# Antibody Fv variants against a Microbispora Fur family regulator

The target was a Fur family transcriptional regulator from Microbispora, possibly a single domain of it.

Target sequence: MAGEAGTRMREAGLRVTRPRVAVIGALEAMRGHHTADEVHAHLARNDVALPRTSVYNSLTALADAGLVMRADVGRGAIVYEVAETWHHHFVCGRCGGVSDVACLAGARPCLTPGEDVGAVDEAQVVFRGTCRRCLDADGGGDTAHEH

Starting Fv, with its heavy (H:) and light (L:) chains each numbered sequentially: VH: QVQLQESGPGLVAPSQSLSITCTVSGFSFTDYSINWVRQPPGKGLEWLGMISYSGSTYYNSALKSRLSISKDNSKSQVFLKMNSLHTDDTARYYCARSDGGSMDYWGQGTTVTVSS VL: DIVLTQSPASLSASVGETVTITCRASGNVHKNLAWYQQKQGKSPQLLVYYADLLEDGVPSRFSGSGSGTQYSLKINSLQPDDFGSYYCQHYYNGHTFGGGTKLEIK

The two are predicted to dock like this:
Amino acid sequence: MAGEAGTRMREAGLRVTRPRVAVIGALEAMRGHHTADEVHAHLARNDVALPRTSVYNSLTALADAGLVMRADVGRGAIVYEVAETWHHHFVCGRCGGVSDVACLAGARPCLTPGEDVGAVDEAQVVFRGTCRRCLDADGGGDTAHEH
Amino acid sequence: QVQLQESGPGLVAPSQSLSITCTVSGFSFTDYSINWVRQPPGKGLEWLGMISYSGSTYYNSALKSRLSISKDNSKSQVFLKMNSLHTDDTARYYCARSDGGSMDYWGQGTTVTVSS
Amino acid sequence: DIVLTQSPASLSASVGETVTITCRASGNVHKNLAWYQQKQGKSPQLLVYYADLLEDGVPSRFSGSGSGTQYSLKINSLQPDDFGSYYCQHYYNGHTFGGGTKLEIK
Repeated sequence: MAGEAGTRMREAGLRVTRPRVAVIGALEAMRGHHTADEVHAHLARNDVALPRTSVYNSLTALADAGLVMRADVGRGAIVYEVAETWHHHFVCGRCGGVSDVACLAGARPCLTPGEDVGAVDEAQVVFRGTCRRCLDADGGGDTAHEH
Repeated sequence: QVQLQESGPGLVAPSQSLSITCTVSGFSFTDYSINWVRQPPGKGLEWLGMISYSGSTYYNSALKSRLSISKDNSKSQVFLKMNSLHTDDTARYYCARSDGGSMDYWGQGTTVTVSS
Repeated sequence: DIVLTQSPASLSASVGETVTITCRASGNVHKNLAWYQQKQGKSPQLLVYYADLLEDGVPSRFSGSGSGTQYSLKINSLQPDDFGSYYCQHYYNGHTFGGGTKLEIK
């Protein structure tokens, strides 16, 4: 089996399957940060009918293998993205929008636990607040936010 | 082993309805969609529609007023119905499965001739 | 509706040659594009999916490429068994086949 996505999956120890290819392709087409339900809805809108469990299992496998980035952004929401560089996230409390925030240290993890809690595989920072668009809208009306 | 087999009427009169059955084996409907594709003699392939694992149906927009796709999970069968036939509907009709948009296994097809 | 324009409509080539068939989409299909081979009298067979992934069992002399609206199927070292028709098909916001390319061996 040839192809860039197939090569990357095999190098990461993943079997190349059509559901996994469809899911990573959806993330590349959608860009930005998306929940499993949003990926599932995108595929369905484009006449690619995959079971929700196939979408979830594919996202999990791709994230565990490092081919997509997984982030817990609160309220039980896990989002996925295809990203070139490590970064942090900002979550708007008003609109729910998620955006990237550069890691000023330039590497991960940016933080080290103060006590020996075990082997640390990852650390994430989530900034929560009110985005510029929502702040600007306080005087009049709703505006769309970056996803 | 994955298999799909079409069964249809062969000859049908214009203005009548066409019914074709796709019988499948070697895989579960819960993981795959079944597509219908036709090919008029000497012509190219035309996608007609599909029925998903969940029973949702999708149709070629140009033909959807005449098409109906259904399935019977207990018999492992998918059905294509096309109403108001014209001689232009003469074609070989295929069923094919998909699980990510592309169609990896196809039946042998069945020829339907629409003629008076 | 996304329309696929496949070219050439027909092609003659000798055994051992390399041929390329193209497929242009009227809108971005985001690599959701497959290639099928249909030998005379037989069902289509999947060759390539997601623009460049080779289906299991397909000889490595076949390859797909492309992104956005421009896609290609390349056949290296053409064999007598390769003659027949080739179709591209997208599966992004609908499903449509290209018009086909008939490959004839000289």

All structures and binding effects described here were computed, not measured.

## CDR-H2 and the light-chain loops

The first variant, H:Y53K + L:G94Y, was predicted to impair binding severely. In the parent, here the starting Fv, H:Y53 lay against target residues A49, L50 and P51 (target residues carry no prefix) and hydrogen-bonded to the L50 backbone. L:G94 bonded to D47 through its own backbone. The variant could not be placed reliably, but a charge on a nonpolar patch or a ring in place of glycine could each have been costly.

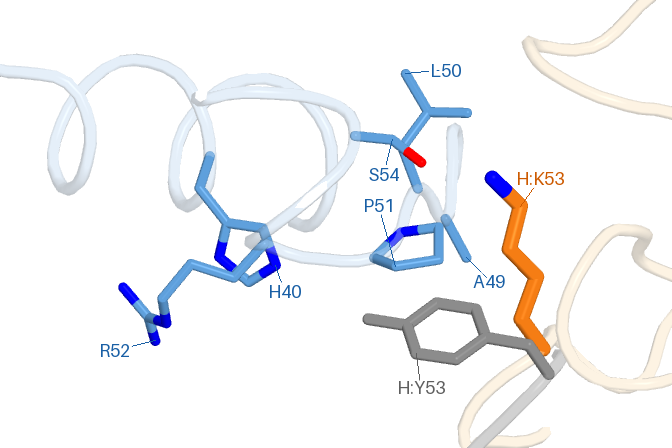
H:Y53K overlaid on the parent's pose near target A49, L50 and P51, with the old side chain gray, the new one orange and target residues blue. Dashes in these pictures mark polar contacts in a single prediction; the text counts only contacts that most of the models share.

H:Y53S + L:Y92G gave a predicted loss. The pair removed both the ring covering A49 to P51 and the ring resting on target H42 and N46. No dependable pose emerged, so the loss of buried surface is only a plausible cause.

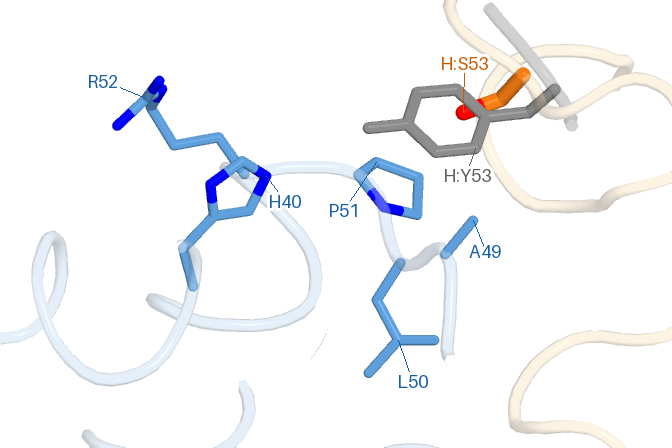
H:Y53S beside target A49, L50 and P51.

A large predicted loss followed H:Y53R + H:D104N + L:D56E. Arginine brought charge to the same nonpolar patch, while asparagine removed the charge behind H:D104's salt bridge to R18. L:D56 had no lasting contact to lose. The binding mode was unresolved, leaving the first two replacements as the likelier culprits.

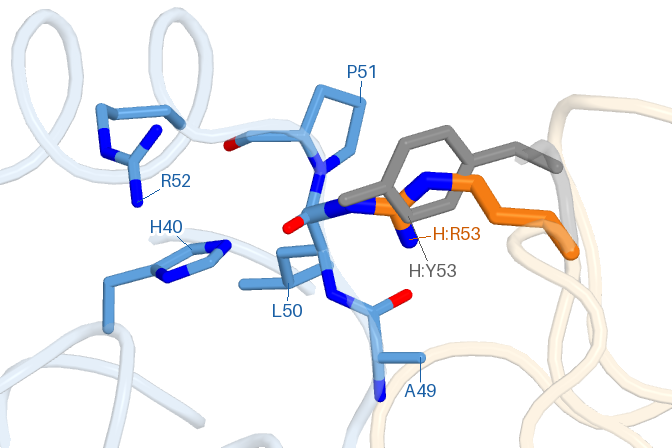
H:Y53R near target A49, L50, P51 and R52.

L:H30R + L:L53A + L:H95N was predicted to be strongly deleterious. In the parent, L:H30 touched A29, L:L53 covered V21, and L:H95 lay against D47 and hydrogen-bonded to its backbone. The shorter side chains at L:53 and L:95 may have fallen short of their partners, though the pose was too uncertain to tell.

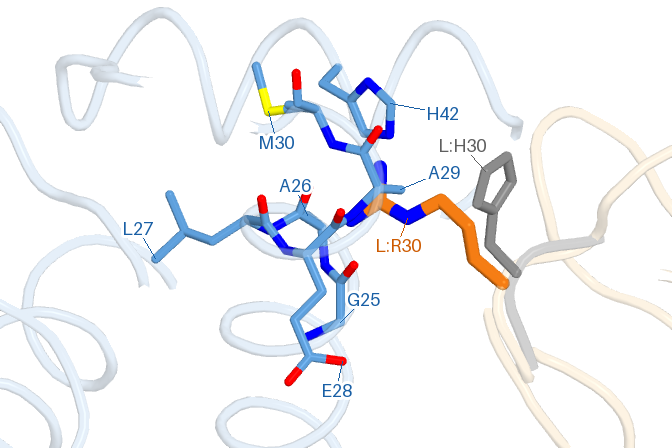
L:H30R overlaid on the parent's pose near target E28, A29 and M30.

With H:Y53T + L:Y91I + L:Y92Q, predicted binding weakened sharply. Three tyrosines went at once: the one on A49 to P51, one grazing N46 and V48, and the one on H42 and N46. Threonine offers the nonpolar patch less surface than tyrosine, but without a credible complex its share of the loss was unclear.

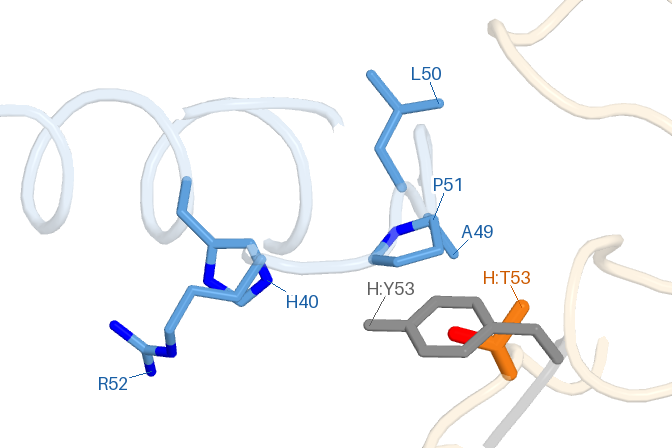
H:Y53T next to target A49, L50 and P51.

## CDR-H3 and the residues around it

H:D99S + H:G101N + L:L54S was predicted to impair binding heavily. H:D99 had formed a salt bridge with R18, which serine cannot do. H:G101 had only brushed V48, and L:L54 only M1. The variant had no settled pose; besides the lost charge, replacing glycine may have disturbed the loop's shape.

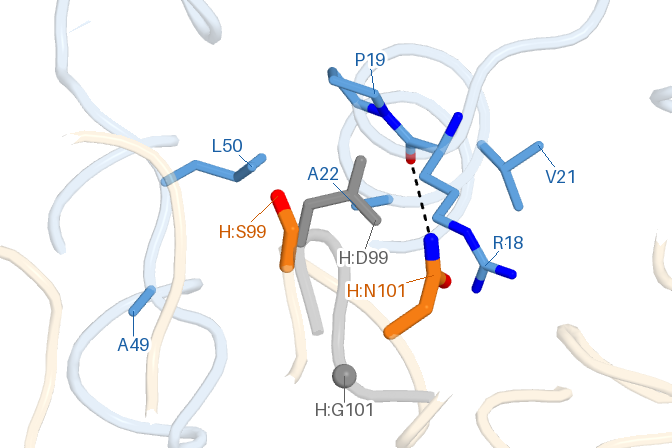
H:D99S and H:G101N near target R18, P19, A22 and L50.

For H:G101L + L:Y49P, the prediction was a large loss. The framework residue L:Y49 had rested on R18 and V21, and proline would remove that ring while constraining the backbone. Leucine also added bulk where glycine had skimmed V48. Either might explain why no reliable complex was found.

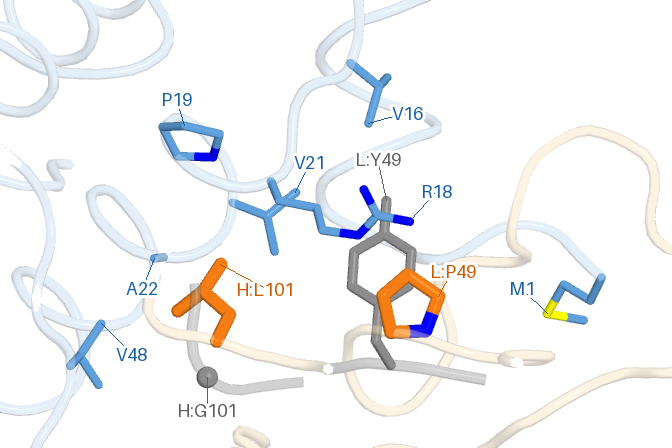
H:G101L and L:Y49P around target R18, V21 and V48.

H:R97Y + H:G100F + H:G101I was predicted to weaken binding greatly. H:R97 had sat near the like-charged R18, so removing it could have relieved repulsion. However, the two glycines had lightly touched V48, with H:G100 also near A22 and L50. Two bulky side chains may have crowded that space, although no trustworthy pose confirmed it.

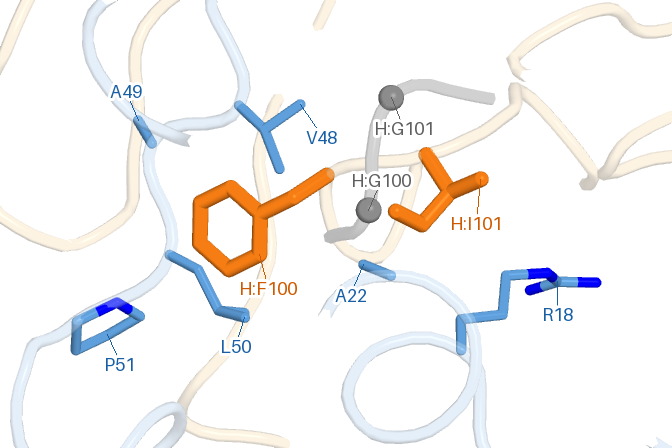
H:G100F and H:G101I near target A22, V48 and L50.

## Contacts along R18 and the N46 to P51 stretch

L:D56I + L:Y92M came out as strongly deleterious in the prediction. L:D56 had made no steady contact, whereas L:Y92 had met H42 and N46. Methionine may be a poor match for those polar neighbors, but the variant's placement was uncertain and the old contacts do not readily explain so large a loss.

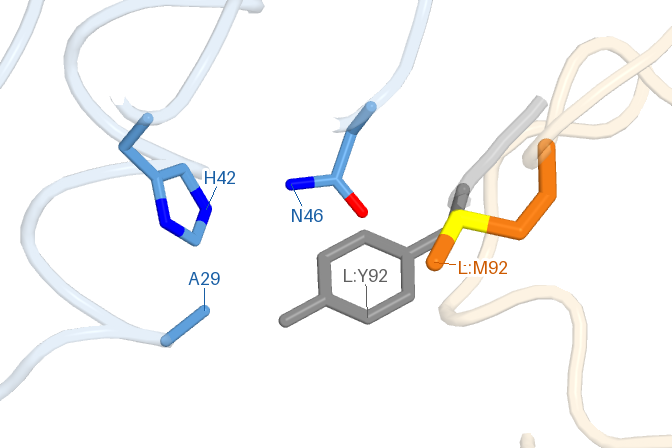
L:Y92M beside target A29, H42 and N46.

H:Y58N + L:E55D + L:D56F was predicted to be neutral. H:N58 hydrogen-bonded to D47 where tyrosine had leaned on it, the shorter L:D55 kept the salt bridge to R18, and L:F56 stayed off the target. L:H95 lost its bond to the D47 backbone, so the changes may have canceled out. The parent was retained.

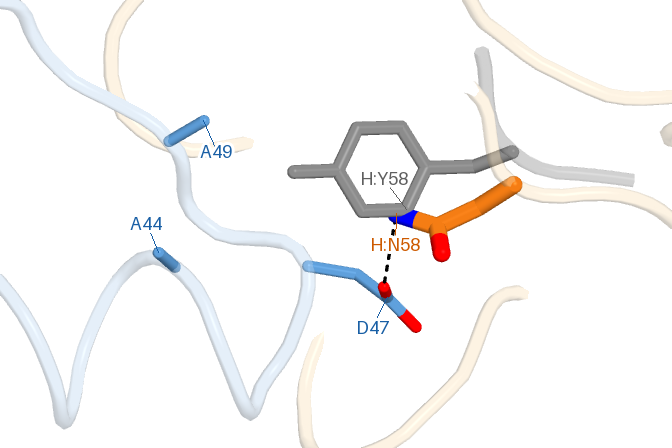
H:Y58N with target A44, D47 and A49.

Predicted binding was also essentially unchanged by H:D99Y + L:D52S. H:Y99 gave up the R18 salt bridge but reached P19 and L50 and hydrogen-bonded to target S54. L:S52 turned a simple contact with G3 into a hydrogen bond to its backbone. Meanwhile, CDR-L3 lost its contact with H42 and hydrogen bonds to N46 and D47. The salt bridge at H:99 thus seemed replaceable, but this variant was not carried forward.

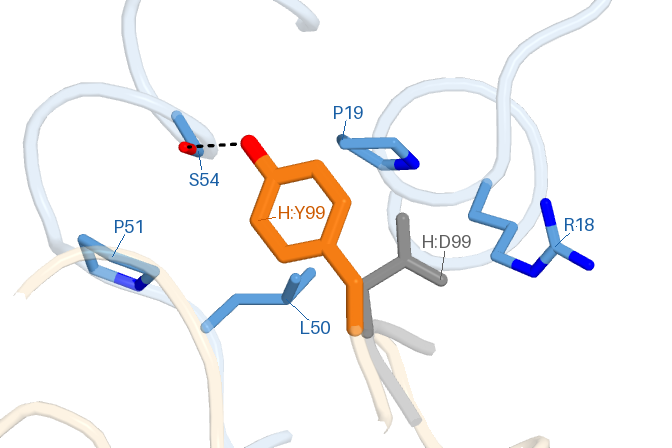
H:D99Y among target R18, P19, L50 and S54.

H:Y53R + L:D52K + L:N93F produced a large predicted loss. Arginine again faced A49 to P51, lysine reversed the charge beside G3, and phenylalanine replaced a residue whose backbone had bonded to N46. No pose was reliable. Added positive charge may suit this arginine-rich target poorly, though no replacement was tested alone.

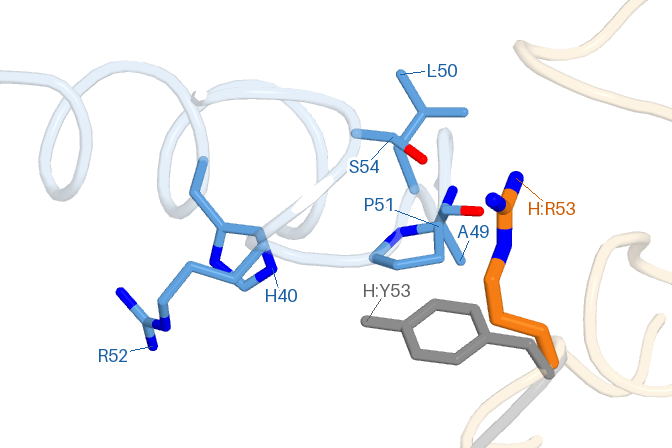
H:Y53R overlaid on the parent's pose near target A49, L50, P51 and R52.

H:G100A + L:K31N was predicted to improve binding. H:A100 made contact with R18, where glycine had only grazed A22, V48 and L50. L:N31 reached A2, whereas lysine had held no steady contact. H:D99 gained P19 but lost its salt bridge, and the contacts of L:H30 with A29 and L:Y50 with G25 disappeared. A methyl group apparently fitted where phenylalanine may not have, but the credit belongs to the pair. This variant became the parent.

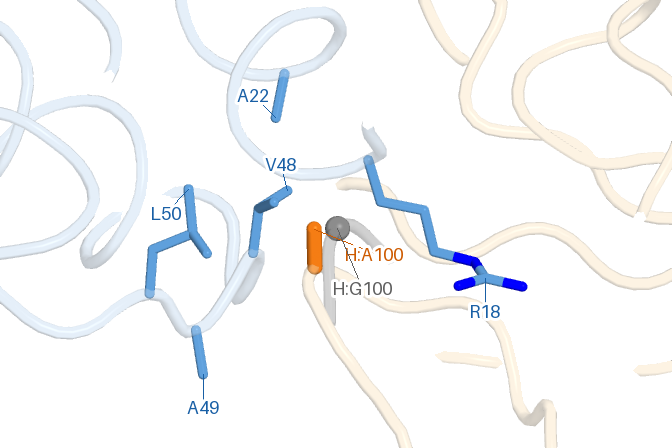
H:G100A near target R18, A22, V48 and L50.

On that background, H:Y58V + H:D99E + L:H95Y gave a predicted gain. H:V58 kept the contact with D47. H:E99, longer by a methylene, touched both R18 and P19, where aspartate had held only P19. L:Y95 lay against D47 and hydrogen-bonded to its backbone, which histidine had by then scarcely reached. L:H30 regained A29, while H:D104 lost its salt bridge. Longer reach at H:99 and L:95 may have outweighed that loss, and all three replacements entered the parent.

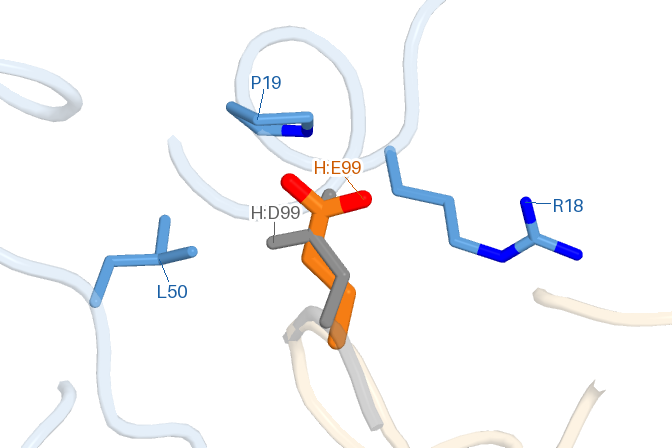
H:D99E with target R18, P19 and L50.

H:Y53V + L:Y92N was predicted to strengthen binding relative to that parent. H:V53 still covered A49, L50 and P51, without tyrosine's hydrogen bond. L:N92 let go of H42 and N46, while L:N93 settled against N46 in place of a backbone hydrogen bond. H:D104 recovered its salt bridge to R18, although H:A100 lost contact with L50 and L:H30 with A29.

Neither tyrosine was therefore indispensable. Valine is nonpolar, unlike the lysine, arginine, serine and threonine tried at H:53, which suggests that the patch rewards hydrophobic contact. The contacts do not explain why asparagine was tolerated at L:92. Both replacements were kept.

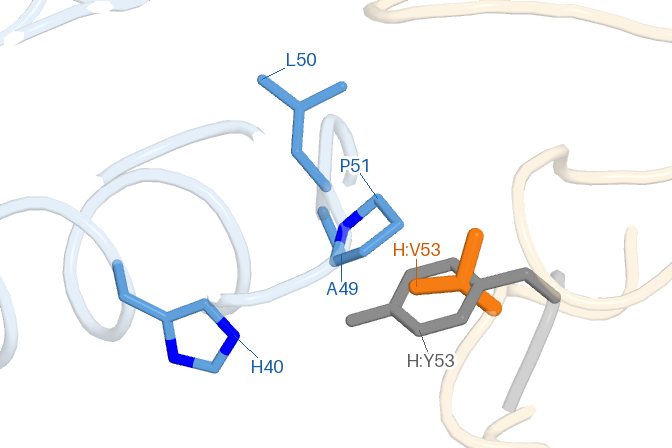
H:Y53V against target A49, L50 and P51.

## The whole interface

That last variant was the best overall, combining H:Y53V + H:Y58V + H:D99E + H:G100A + L:K31N + L:Y92N + L:H95Y. It showed a large predicted gain over the start, with moderate confidence in the modelled interface.

Final Fv: VH: QVQLQESGPGLVAPSQSLSITCTVSGFSFTDYSINWVRQPPGKGLEWLGMISVSGSTVYNSALKSRLSISKDNSKSQVFLKMNSLHTDDTARYYCARSEAGSMDYWGQGTTVTVSS VL: DIVLTQSPASLSASVGETVTITCRASGNVHNNLAWYQQKQGKSPQLLVYYADLLEDGVPSRFSGSGSGTQYSLKINSLQPDDFGSYYCQHYNNGYTFGGGTKLEIK

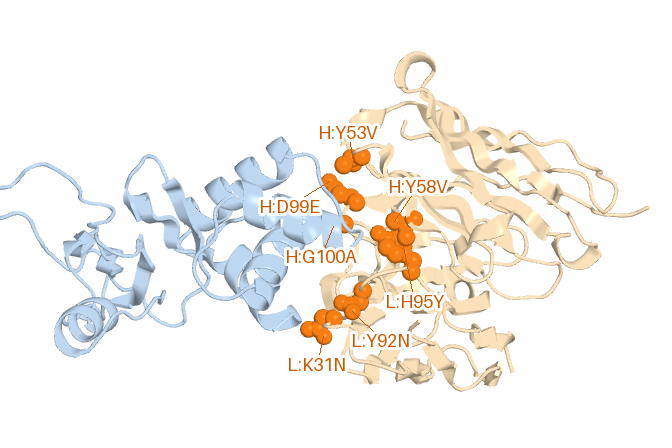
The final complex, with the target pale blue, the binder pale orange and side chains that differ from the start shown as orange spheres.

The predictions favor an acidic cluster around target R18. In the final model, H:E99, H:D104 and L:E55 formed salt bridges to it, H:S102 added a hydrogen bond, and L:Y49 lay alongside. Aspartate also appeared to serve at L:55.

Along the N46 to P51 stretch, they favor a nonpolar side chain at H:53 for A49, L50 and P51. D47 was held by contacts from H:M50 and H:V58 and hydrogen bonds from L:Y95 and the L:G94 backbone, while the amide L:N93 paired with N46. Toward the target's N-terminus, the predictions favor hydrophobic cover for V21 from L:Y50 and L:L53, with small polar residues at L:31 and L:52 near A2 and G3.

The choices to avoid are charged or small polar residues at H:53, bulk at H:100, H:101 or L:94, proline at L:49, and added positive charge at the interface. Each appeared only in combination with other replacements, so these are inferences from the predicted losses.